Interviewer: Which surface of the target does the binder cover?

Designer: One face of a sheet and the loops beside it. The target is an SRPBCC domain-containing protein from Alphaproteobacteria. Its strands supply Ala55 to Asp57, Gly61 to Arg65, Val79 and Glu81, and its loops add Arg59, Val60 and the stretch from Glu100 to Glu105. The site mixes greasy and aromatic patches with charges of both signs. Every structure and binding effect discussed here is a computer prediction; none has been measured in a laboratory.

Interviewer: What are the two starting sequences?

Designer: Here they are.
Target: MSRDNDDGGLDSGSLSLIVRRVVDGTPDAAFQAWTEPEQIKSWWGPANVTCTDCAIDLRVGGYYRIANELPDGTVIWIVGEFVRIEPPHLLEYSWATGSEPVYPEGVEQRVVVRFVATGSRTEVIVEHSNNPSQEVLDDHRVGWLGCLDGLEAFLSAD
Starting binder: SEEELFDALYEIVEEAEKKSDNKNKIQEFKHLAKVLREAYRTGNFDKVESLGKIFEIDPELVKELINALRGGGDPEKAIEVFKKIVEKPLGLN

The predicted pose of the binder on its target:
Amino acid sequence: MSRDNDDGGLDSGSLSLIVRRVVDGTPDAAFQAWTEPEQIKSWWGPANVTCTDCAIDLRVGGYYRIANELPDGTVIWIVGEFVRIEPPHLLEYSWATGSEPVYPEGVEQRVVVRFVATGSRTEVIVEHSNNPSQEVLDDHRVGWLGCLDGLEAFLSAD
Amino acid sequence: SEEELFDALYEIVEEAEKKSDNKNKIQEFKHLAKVLREAYRTGNFDKVESLGKIFEIDPELVKELINALRGGGDPEKAIEVFKKIVEKPLGLN
Repeated sequence: MSRDNDDGGLDSGSLSLIVRRVVDGTPDAAFQAWTEPEQIKSWWGPANVTCTDCAIDLRVGGYYRIANELPDGTVIWIVGEFVRIEPPHLLEYSWATGSEPVYPEGVEQRVVVRFVATGSRTEVIVEHSNNPSQEVLDDHRVGWLGCLDGLEAFLSAD
Repeated sequence: SEEELFDALYEIVEEAEKKSDNKNKIQEFKHLAKVLREAYRTGNFDKVESLGKIFEIDPELVKELINALRGGGDPEKAIEVFKKIVEKPLGLN
């Protein structure tokens, strides 16, 4: 009896997505684009959302925030803590927004970004886990694909 | 007690939320209160210092808040300083 499983996310705490994109440039360039606030402001944002402000304390235990400005002028902050930093290949950080529930029991959303050399280019791999619901996961998948479109365009101009 | 102290800090944010349309700043203060409780329990205030920088909180107020909480501290001073941190950027007095 081996089918106690195929609905995948057996609980909402295990809801994860992975998206990938090969971009121009080295892992160092992609890592800098992801960690330097002035660069993030140039590329970050799903369709119709822009990053109007960004601040980063790039160290384990340091915090970051990224402003998402919606078309109506509303700003939604993403905020989190760096858990693991291995330049130029890996970032791991927590993720919370003002539009999503804060989970006091400590099941934090988690993002892992990997930068893998692929010839002269880089594959960027984003894993976003512990989504609170399928609806939020689906929104994040769309958002990340839009962000990766922006990153690809940004790094193509080098 | 820890519970009484942090109930007071949470109430400061809840009262500010009733008076302010700035939902993002309110969420920042809710995050700060959560991290303050962790720091109070562990004695490690590095995350509070990082959030202070990221949220652009007056560094002198952050320093005062940490000093009021460290080592069992002065809870009435902590409440006073936290109220300034929350209300000042929201224009509440």
The binder is a small helical protein that docks mainly through its second and third helices. On helix 3, Ile54 sits among the target's Ala55, Ile56, Tyr63, Tyr64 and Arg65.

Interviewer: The first step changes helix 3 of the binder. Is Lys47Gln a favourable change for binding the target?

Designer: No, it is predicted to be unfavourable, so the starting design stays the best design so far. The binder's Lys47 lies against the target's Tyr63 and Glu81 and forms a salt bridge with Glu81. With Gln47, the model finds no reliable placement. A likely reason is charge: glutamine is neutral and cannot replace that salt bridge.

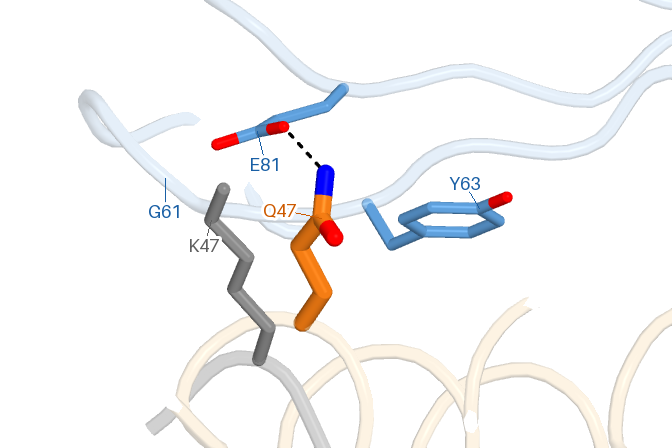
Close-up of Lys47Gln, with the old side chain in gray, the new one in orange and the target's Gly61, Tyr63 and Glu81 in blue. Dashes in these pictures mark polar contacts in a single prediction; the text follows the consensus of the predictions, so the two can differ.

Interviewer: The next step is Leu51Ala/Lys53Leu/Ile54Lys, all on helix 3. What does it do to the interaction with the target?

Designer: It is predicted to loosen it severely, and the starting design is kept. Leu51 rests on Tyr63, Lys53 pairs with Asp57, and Ile54 fills its greasy pocket while its backbone hydrogen-bonds to Arg65. None of these contacts can be placed reliably in the variant. Putting a charged lysine where Ile54 was probably hurts, though the three mutations cannot be separated.

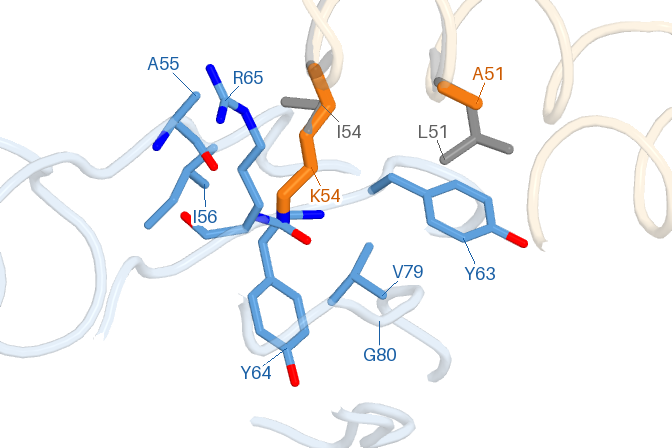
Close-up of Leu51Ala and Ile54Lys on the earlier design's pose, near the target's Ala55, Ile56, Tyr63, Tyr64 and Arg65.

Interviewer: Now Asn24Gln/Leu51Thr/Lys53Arg, with the first mutation on helix 2 and the others on helix 3. Does this variant lose affinity for the target?

Designer: Yes, a large loss is predicted, and the mutations are dropped. Asn24 touches Trp77 and its side chain hydrogen-bonds to the backbone of Val75; Leu51 and Lys53 meet Tyr63 and Asp57. The variant has no dependable pose. Lys53Arg keeps the positive charge, so the smaller, more polar Thr51 or the longer Gln24 may matter more, but nothing here isolates either.

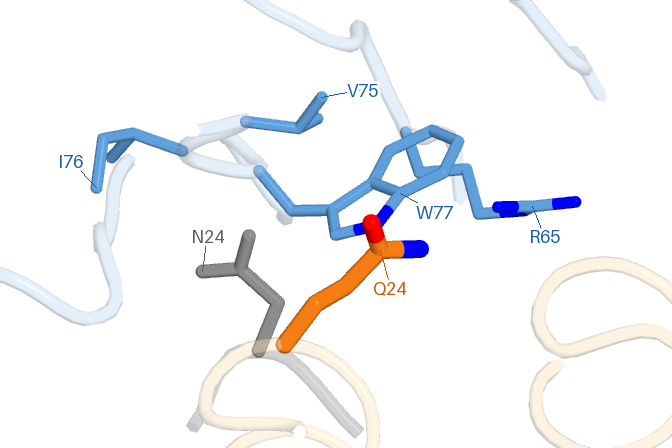
Close-up of Asn24Gln on the earlier design's pose, near the target's Val75, Ile76 and Trp77.

Interviewer: Back to position 47, with Lys47Arg alone. Is it predicted to improve on the best design so far?

Designer: No, the two are predicted to be roughly equal, so the starting design remains in place. Arg47 still lies against Tyr63 and Glu81 and keeps the salt bridge with Glu81. Arginine carries the same positive charge as lysine, which plausibly explains the even result.

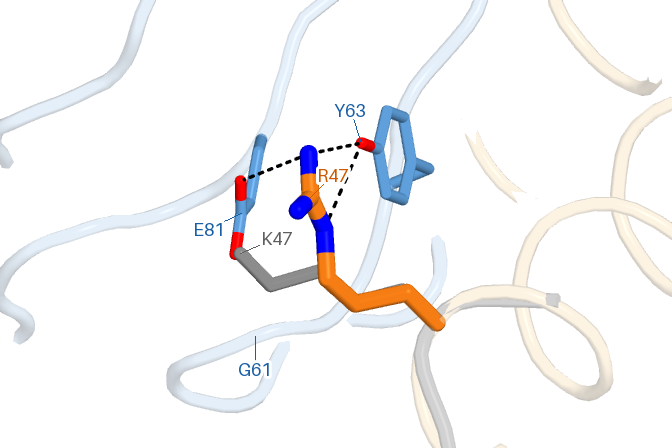
Close-up of Lys47Arg beside the target's Gly61, Tyr63 and Glu81.

Interviewer: This step pairs Leu51Gly with Phe55Asp, both on helix 3. Is the pair favourable for binding?

Designer: No, it is strongly unfavourable by prediction, and neither mutation is kept. Leu51 covers Tyr63, while Phe55 sits over Arg65 and Val79. Glycine has no side chain to cover anything, and aspartate swaps an aromatic ring for a charge. Both probably strip away greasy contact, but their shares are unknown.

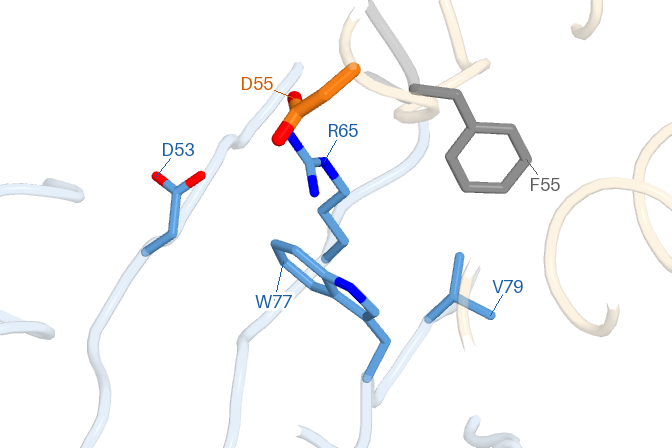
Close-up of Phe55Asp on the earlier design's pose, with the target's Asp53, Arg65, Trp77 and Val79.

Interviewer: What does Lys34Ile/Leu51Tyr, on helices 2 and 3, do to the interaction?

Designer: Nothing notable: the interaction is predicted to hold, and the best design so far does not change. Lys34 gives up its salt bridge with Glu108, and Ile34 settles on Tyr103 instead. Tyr51 still covers Tyr63, though Ser50 no longer touches that residue. Greasy contact may be making up for the lost charge pair.

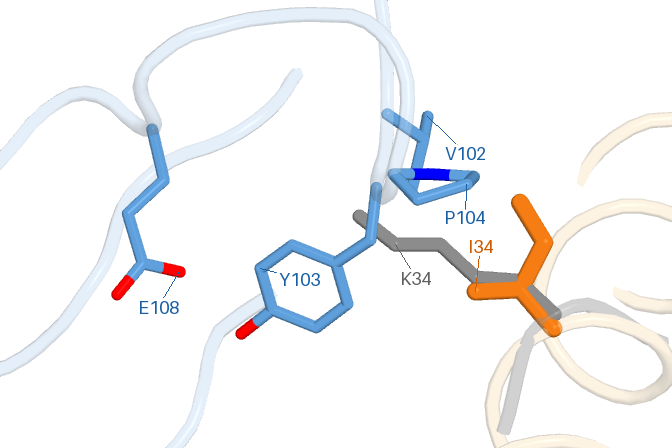
Close-up of Lys34Ile near the target's Val102, Tyr103, Pro104 and Glu108.

Interviewer: Next come two glutamines on helix 3, Ser50Gln/Ile54Gln. Does the variant lose affinity?

Designer: Yes, heavily, according to the prediction, so it is set aside. Ser50 is a small residue tucked against Gly62 and Tyr63, with hydrogen bonds to Asp57 and to the backbone of Tyr63. Ile54 is in its greasy pocket. Glutamine is bulkier than serine and more polar than isoleucine, so either mutation could be disruptive; the pair does not say which.

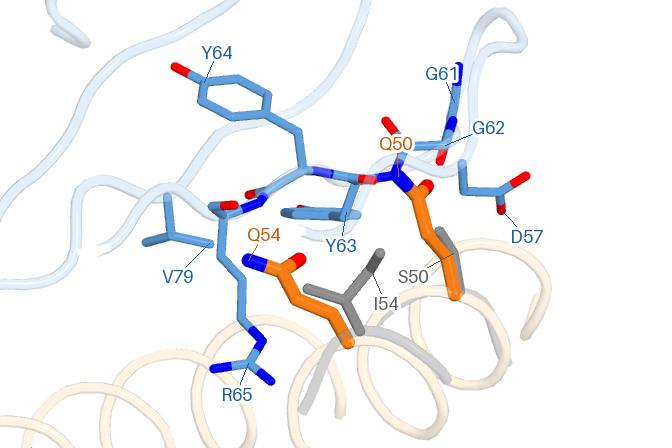
Close-up of Ser50Gln and Ile54Gln on the earlier design's pose, near the target's Asp57, Gly62, Tyr63, Tyr64 and Arg65.

Interviewer: Ile54Leu is a single mutation at that same pocket. Is it predicted to improve on the best design so far?

Designer: No, it is a large predicted step backward, and Ile54 stays. Ile54 touches Ala55, Ile56, Tyr63, Tyr64 and Arg65, and the model cannot place Leu54 with confidence. Leucine is just as greasy and about the same size, so the contacts do not explain so big a drop. At most, they suggest that the shape of the side chain matters here.

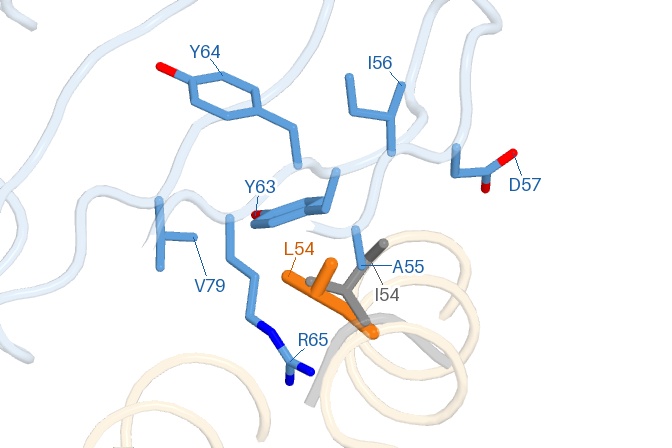
Close-up of Ile54Leu among the target's Ala55, Ile56, Tyr63, Tyr64 and Arg65.

Interviewer: The next step moves to helix 2 with Lys25Tyr/Glu28Gln. Is it favourable?

Designer: Yes, very favourable by prediction, and both mutations are carried forward in a new best design so far. Lys25 had no lasting contact with the target, and Glu28 only grazed Arg65 and Trp77. Now Tyr25 and Gln28 both lie against Trp77. Asn24 also hydrogen-bonds to the backbone of Trp77, and His31 reaches Val102, while Ser50 stops touching Tyr63. An aromatic tyrosine is a natural partner for tryptophan, but the credit belongs to the pair.

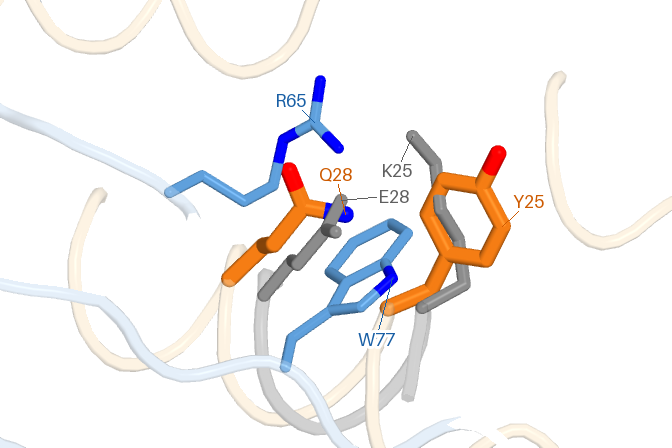
Close-up of Lys25Tyr and Glu28Gln beside the target's Arg65 and Trp77.

Interviewer: Starting from that design, what does Gln28Ala/His31Asn/Leu51Asn do to the interaction?

Designer: It is predicted to loosen it greatly, so all three mutations are rejected. Gln28 rests on Trp77, His31 on Val79 and Val102, and Leu51 on Tyr63. The replacements have no trustworthy pose. Alanine and asparagine offer less surface at 28 and 31, and asparagine is polar where Leu51 was greasy. Any of these could contribute.

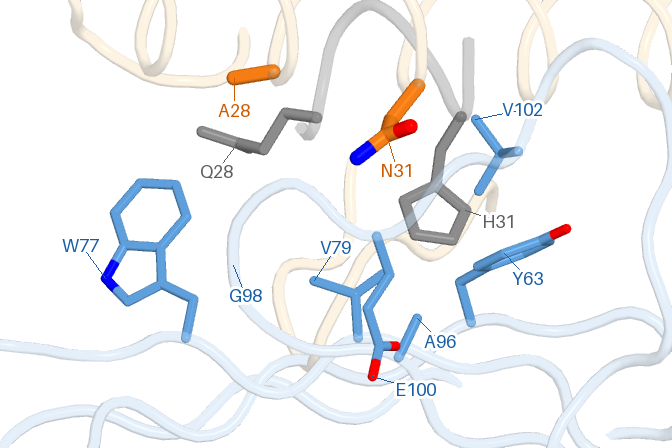
Close-up of Gln28Ala and His31Asn on the earlier design's pose, near the target's Trp77, Val79 and Val102.

Interviewer: Does the Gln27Glu/Ile54Trp variant, changed on helices 2 and 3, lose affinity for the target?

Designer: Yes, a large loss is expected, and the best design so far stands. Gln27 touches Gly98 and its side chain hydrogen-bonds to the backbone of Glu100. Ile54 now also reaches Asp57. Trp54 may simply be too large for the space isoleucine fills, while Glu27 brings a negative charge close to Glu100. The two effects cannot be told apart.

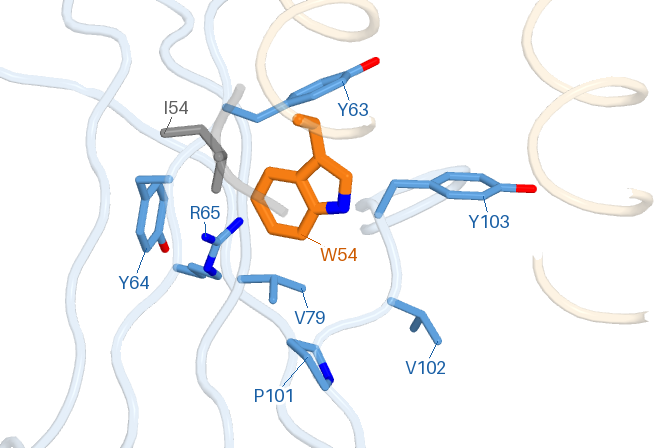
Close-up of Ile54Trp near the target's Tyr63, Tyr64, Arg65, Val79 and Val102.

Interviewer: Asp46Trp is a single mutation on helix 3. Is it predicted to improve on the best design so far?

Designer: Yes, it is a plain predicted improvement, and Trp46 is carried forward. Asp46 offered only a backbone hydrogen bond to Arg59. Trp46 lies across Arg59, Gly61 and Gly62. Gln27 gains hydrogen bonds to the backbones of Ala96 and Thr97, and Asn24 touches Ile76. In exchange, hydrogen bonds from Ser50 to the backbone of Tyr63 and from the backbone of Ile54 to Arg65 disappear, and Lys47 touches Glu81 less. The broad aromatic surface probably outweighs those losses.

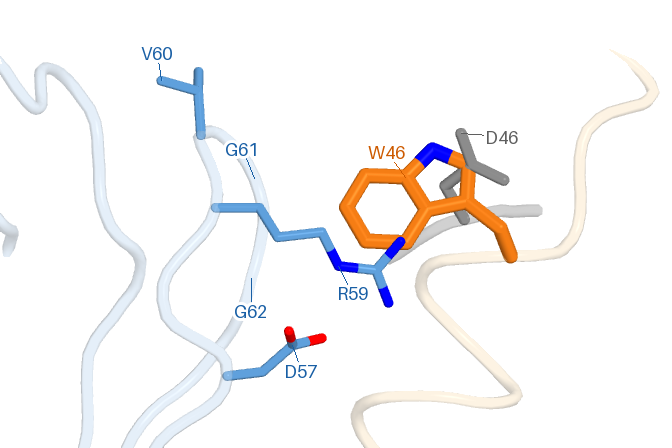
Close-up of Asp46Trp beside the target's Arg59, Val60, Gly61 and Gly62.

Interviewer: Is Asp21Asn, in a loop of the binder, a favourable change?

Designer: It is neutral by prediction, neither favourable nor harmful, and it is not adopted. Neither Asp21 nor Asn21 has a lasting contact with the target. Gln27 loses its hydrogen bond to the backbone of Ala96, with little apparent cost. Removing a charge that far from the target probably matters little.

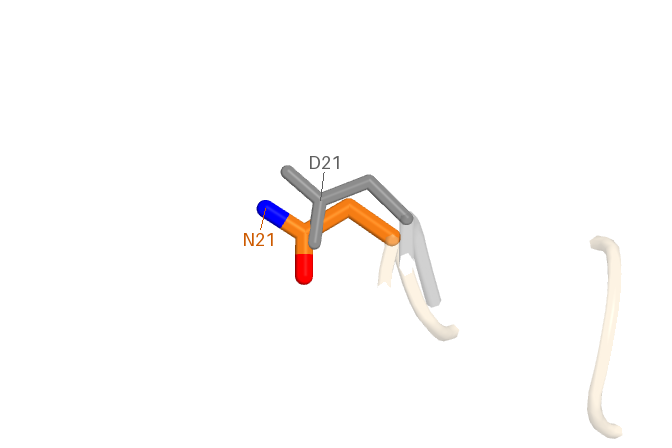
Close-up of Asp21Asn, with no target residue near enough to be drawn.

Interviewer: What does Lys34Arg/Leu51Glu/Phe55Leu do to the interaction?

Designer: It is predicted to loosen it drastically, so the design with Trp46 is retained. Lys34 pairs with Glu108, Leu51 covers Tyr63, and Phe55 sits on Val79. Arg34 keeps the positive charge, so suspicion falls on the charged Glu51 and on Leu55, which lacks an aromatic ring. That remains a guess, because the mutations come together.

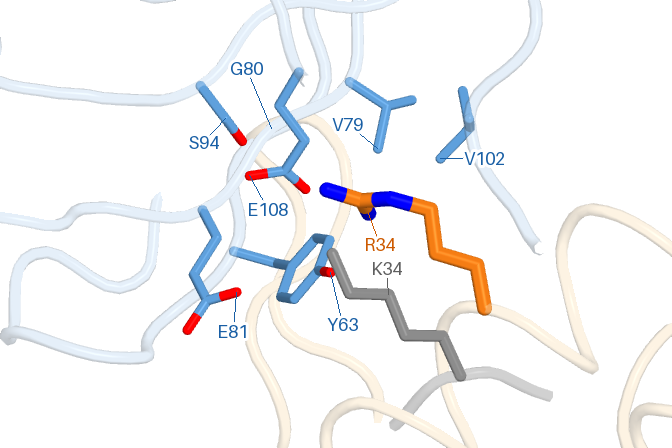
Close-up of Lys34Arg on the earlier design's pose, with the target's Tyr63, Val79, Val102 and Glu108.

Interviewer: Does the His31Leu/Lys47Val variant lose affinity?

Designer: Yes, the predicted loss is large, and neither mutation is kept. His31 hydrogen-bonds to Tyr63 and also touches Val79 and Val102, while Lys47 holds its salt bridge with Glu81 and lies on Gly61. Leucine and valine have side chains that can form neither a hydrogen bond nor a salt bridge. That fits the drop, without dividing the blame.

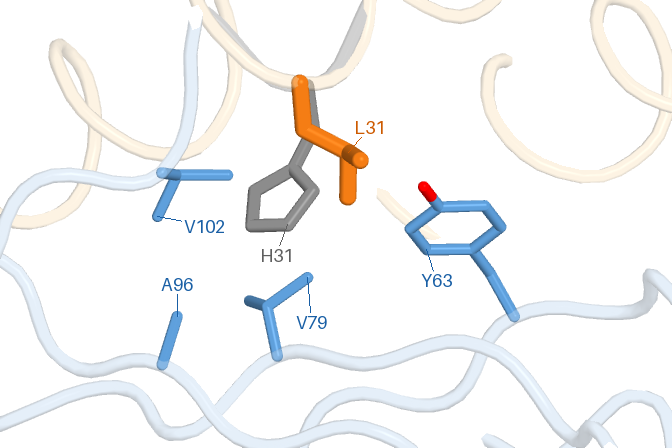
Close-up of His31Leu on the earlier design's pose, near the target's Tyr63, Val79, Ala96 and Val102.

Interviewer: Tyr10Phe, on helix 1, is joined here by Lys47Arg. Is the variant predicted to improve on the best design so far?

Designer: No, it is a predicted step backward, and the best design so far is unchanged. Arg47 keeps the salt bridge with Glu81 and adds a hydrogen bond to the backbone of Gly61. Tyr10, however, touches Tyr103, and Phe10 has no steady contact. Because Lys47Arg alone was neutral in the starting design, the loss at position 10 is the likelier cause, though this is not isolated.

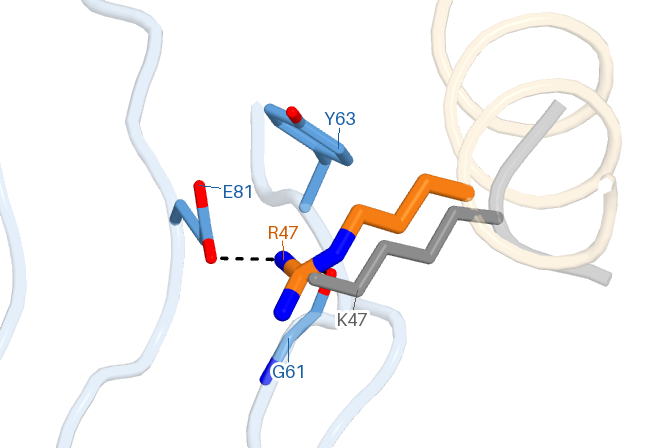
Close-up of Lys47Arg, made together with Tyr10Phe, near the target's Gly61, Tyr63 and Glu81.

Interviewer: This step makes three mutations on helix 2: Asn24Ser/Gln28Phe/Phe29Leu. Is it favourable?

Designer: Yes, plainly favourable by prediction, and all three are carried forward. The binder shifts on the target. Asn24 gives up its contacts around Trp77, and Ser24 has only slight contact with Glu100 and Val102. Gln28 had touched Trp77 and hydrogen-bonded to Arg65; Phe28 lies on Val102 and Tyr103. Asn22 now hydrogen-bonds to Glu100, Gln27 meets Pro104, and His31 meets Tyr103, while Tyr25 leaves Trp77. Position 29 has no steady contact either way. An aromatic residue suits the greasy loop, but the gain belongs to the whole set.

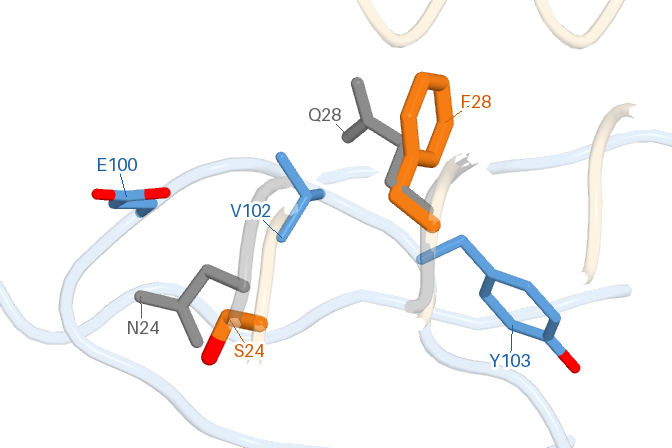
Close-up of Asn24Ser and Gln28Phe, with the old binder laid onto the new pose, near the target's Glu100, Val102 and Tyr103.

Interviewer: What does Ser50His, on helix 3, do to the interaction?

Designer: It is predicted to loosen it greatly, so Ser50 remains. Ser50 touches Tyr63 and hydrogen-bonds to Asp57 and to the backbone of Tyr63. The model cannot settle His50 in a reliable position. Histidine is much bulkier, and there is probably no room for it.

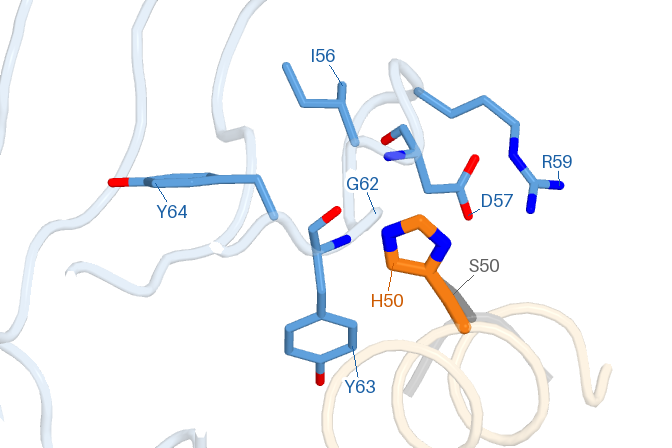
Close-up of Ser50His on the earlier design's pose, near the target's Asp57, Arg59, Gly62 and Tyr63.

Interviewer: Which design is the overall best, then?

Designer: The one that combines Lys25Tyr, Asp46Trp, Asn24Ser, Phe29Leu and phenylalanine at position 28. It is predicted to be far better than the start, with a confident interface, though whether it really binds is unknown.
Final binder: SEEELFDALYEIVEEAEKKSDNKSYIQFLKHLAKVLREAYRTGNFWKVESLGKIFEIDPELVKELINALRGGGDPEKAIEVFKKIVEKPLGLN

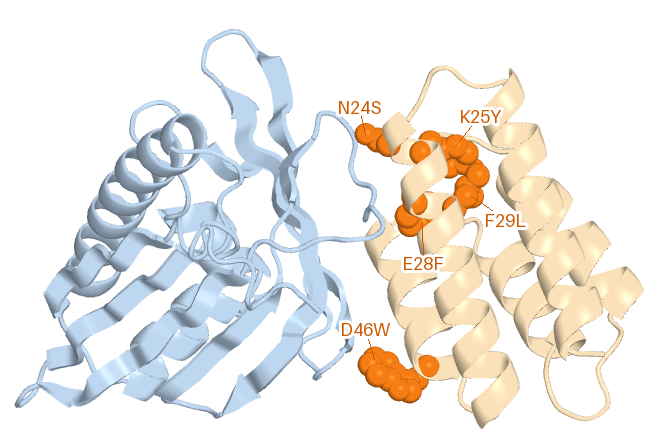
The whole final complex, with the target in pale blue, the binder in pale orange and the side chains that differ from the start as orange spheres.

Interviewer: What does this target want from a binder?

Designer: The predictions favor a helix 3 that fits closely. Position 54 wants isoleucine: even leucine alone is predicted to be far worse. Position 50 wants a small serine that can hydrogen-bond, since histidine alone fails badly. Position 47 wants a positive charge facing Glu81; lysine and arginine are about equal, while neutral glutamine is worse. Position 46 rewards a tryptophan spread over Arg59 and the nearby glycines.

Other lessons are less certain because the mutations came in groups. Position 51 seems to want a large side chain against Tyr63: leucine serves, and tyrosine is tolerated alongside Lys34Ile. Phenylalanine at 55 and histidine at 31 look worth keeping. On helix 2, an aromatic residue at 28 suits Val102 and Tyr103. Lys34 pairs with Glu105 in the final model, yet isoleucine there was tolerated in the starting design, so that charge looks helpful rather than essential.

What to avoid is bulk at 50, any substitution tried at 54, and loss of the positive charge at 47. Small, polar or charged replacements at 51 are also best avoided, as they appear only in variants predicted to be far worse.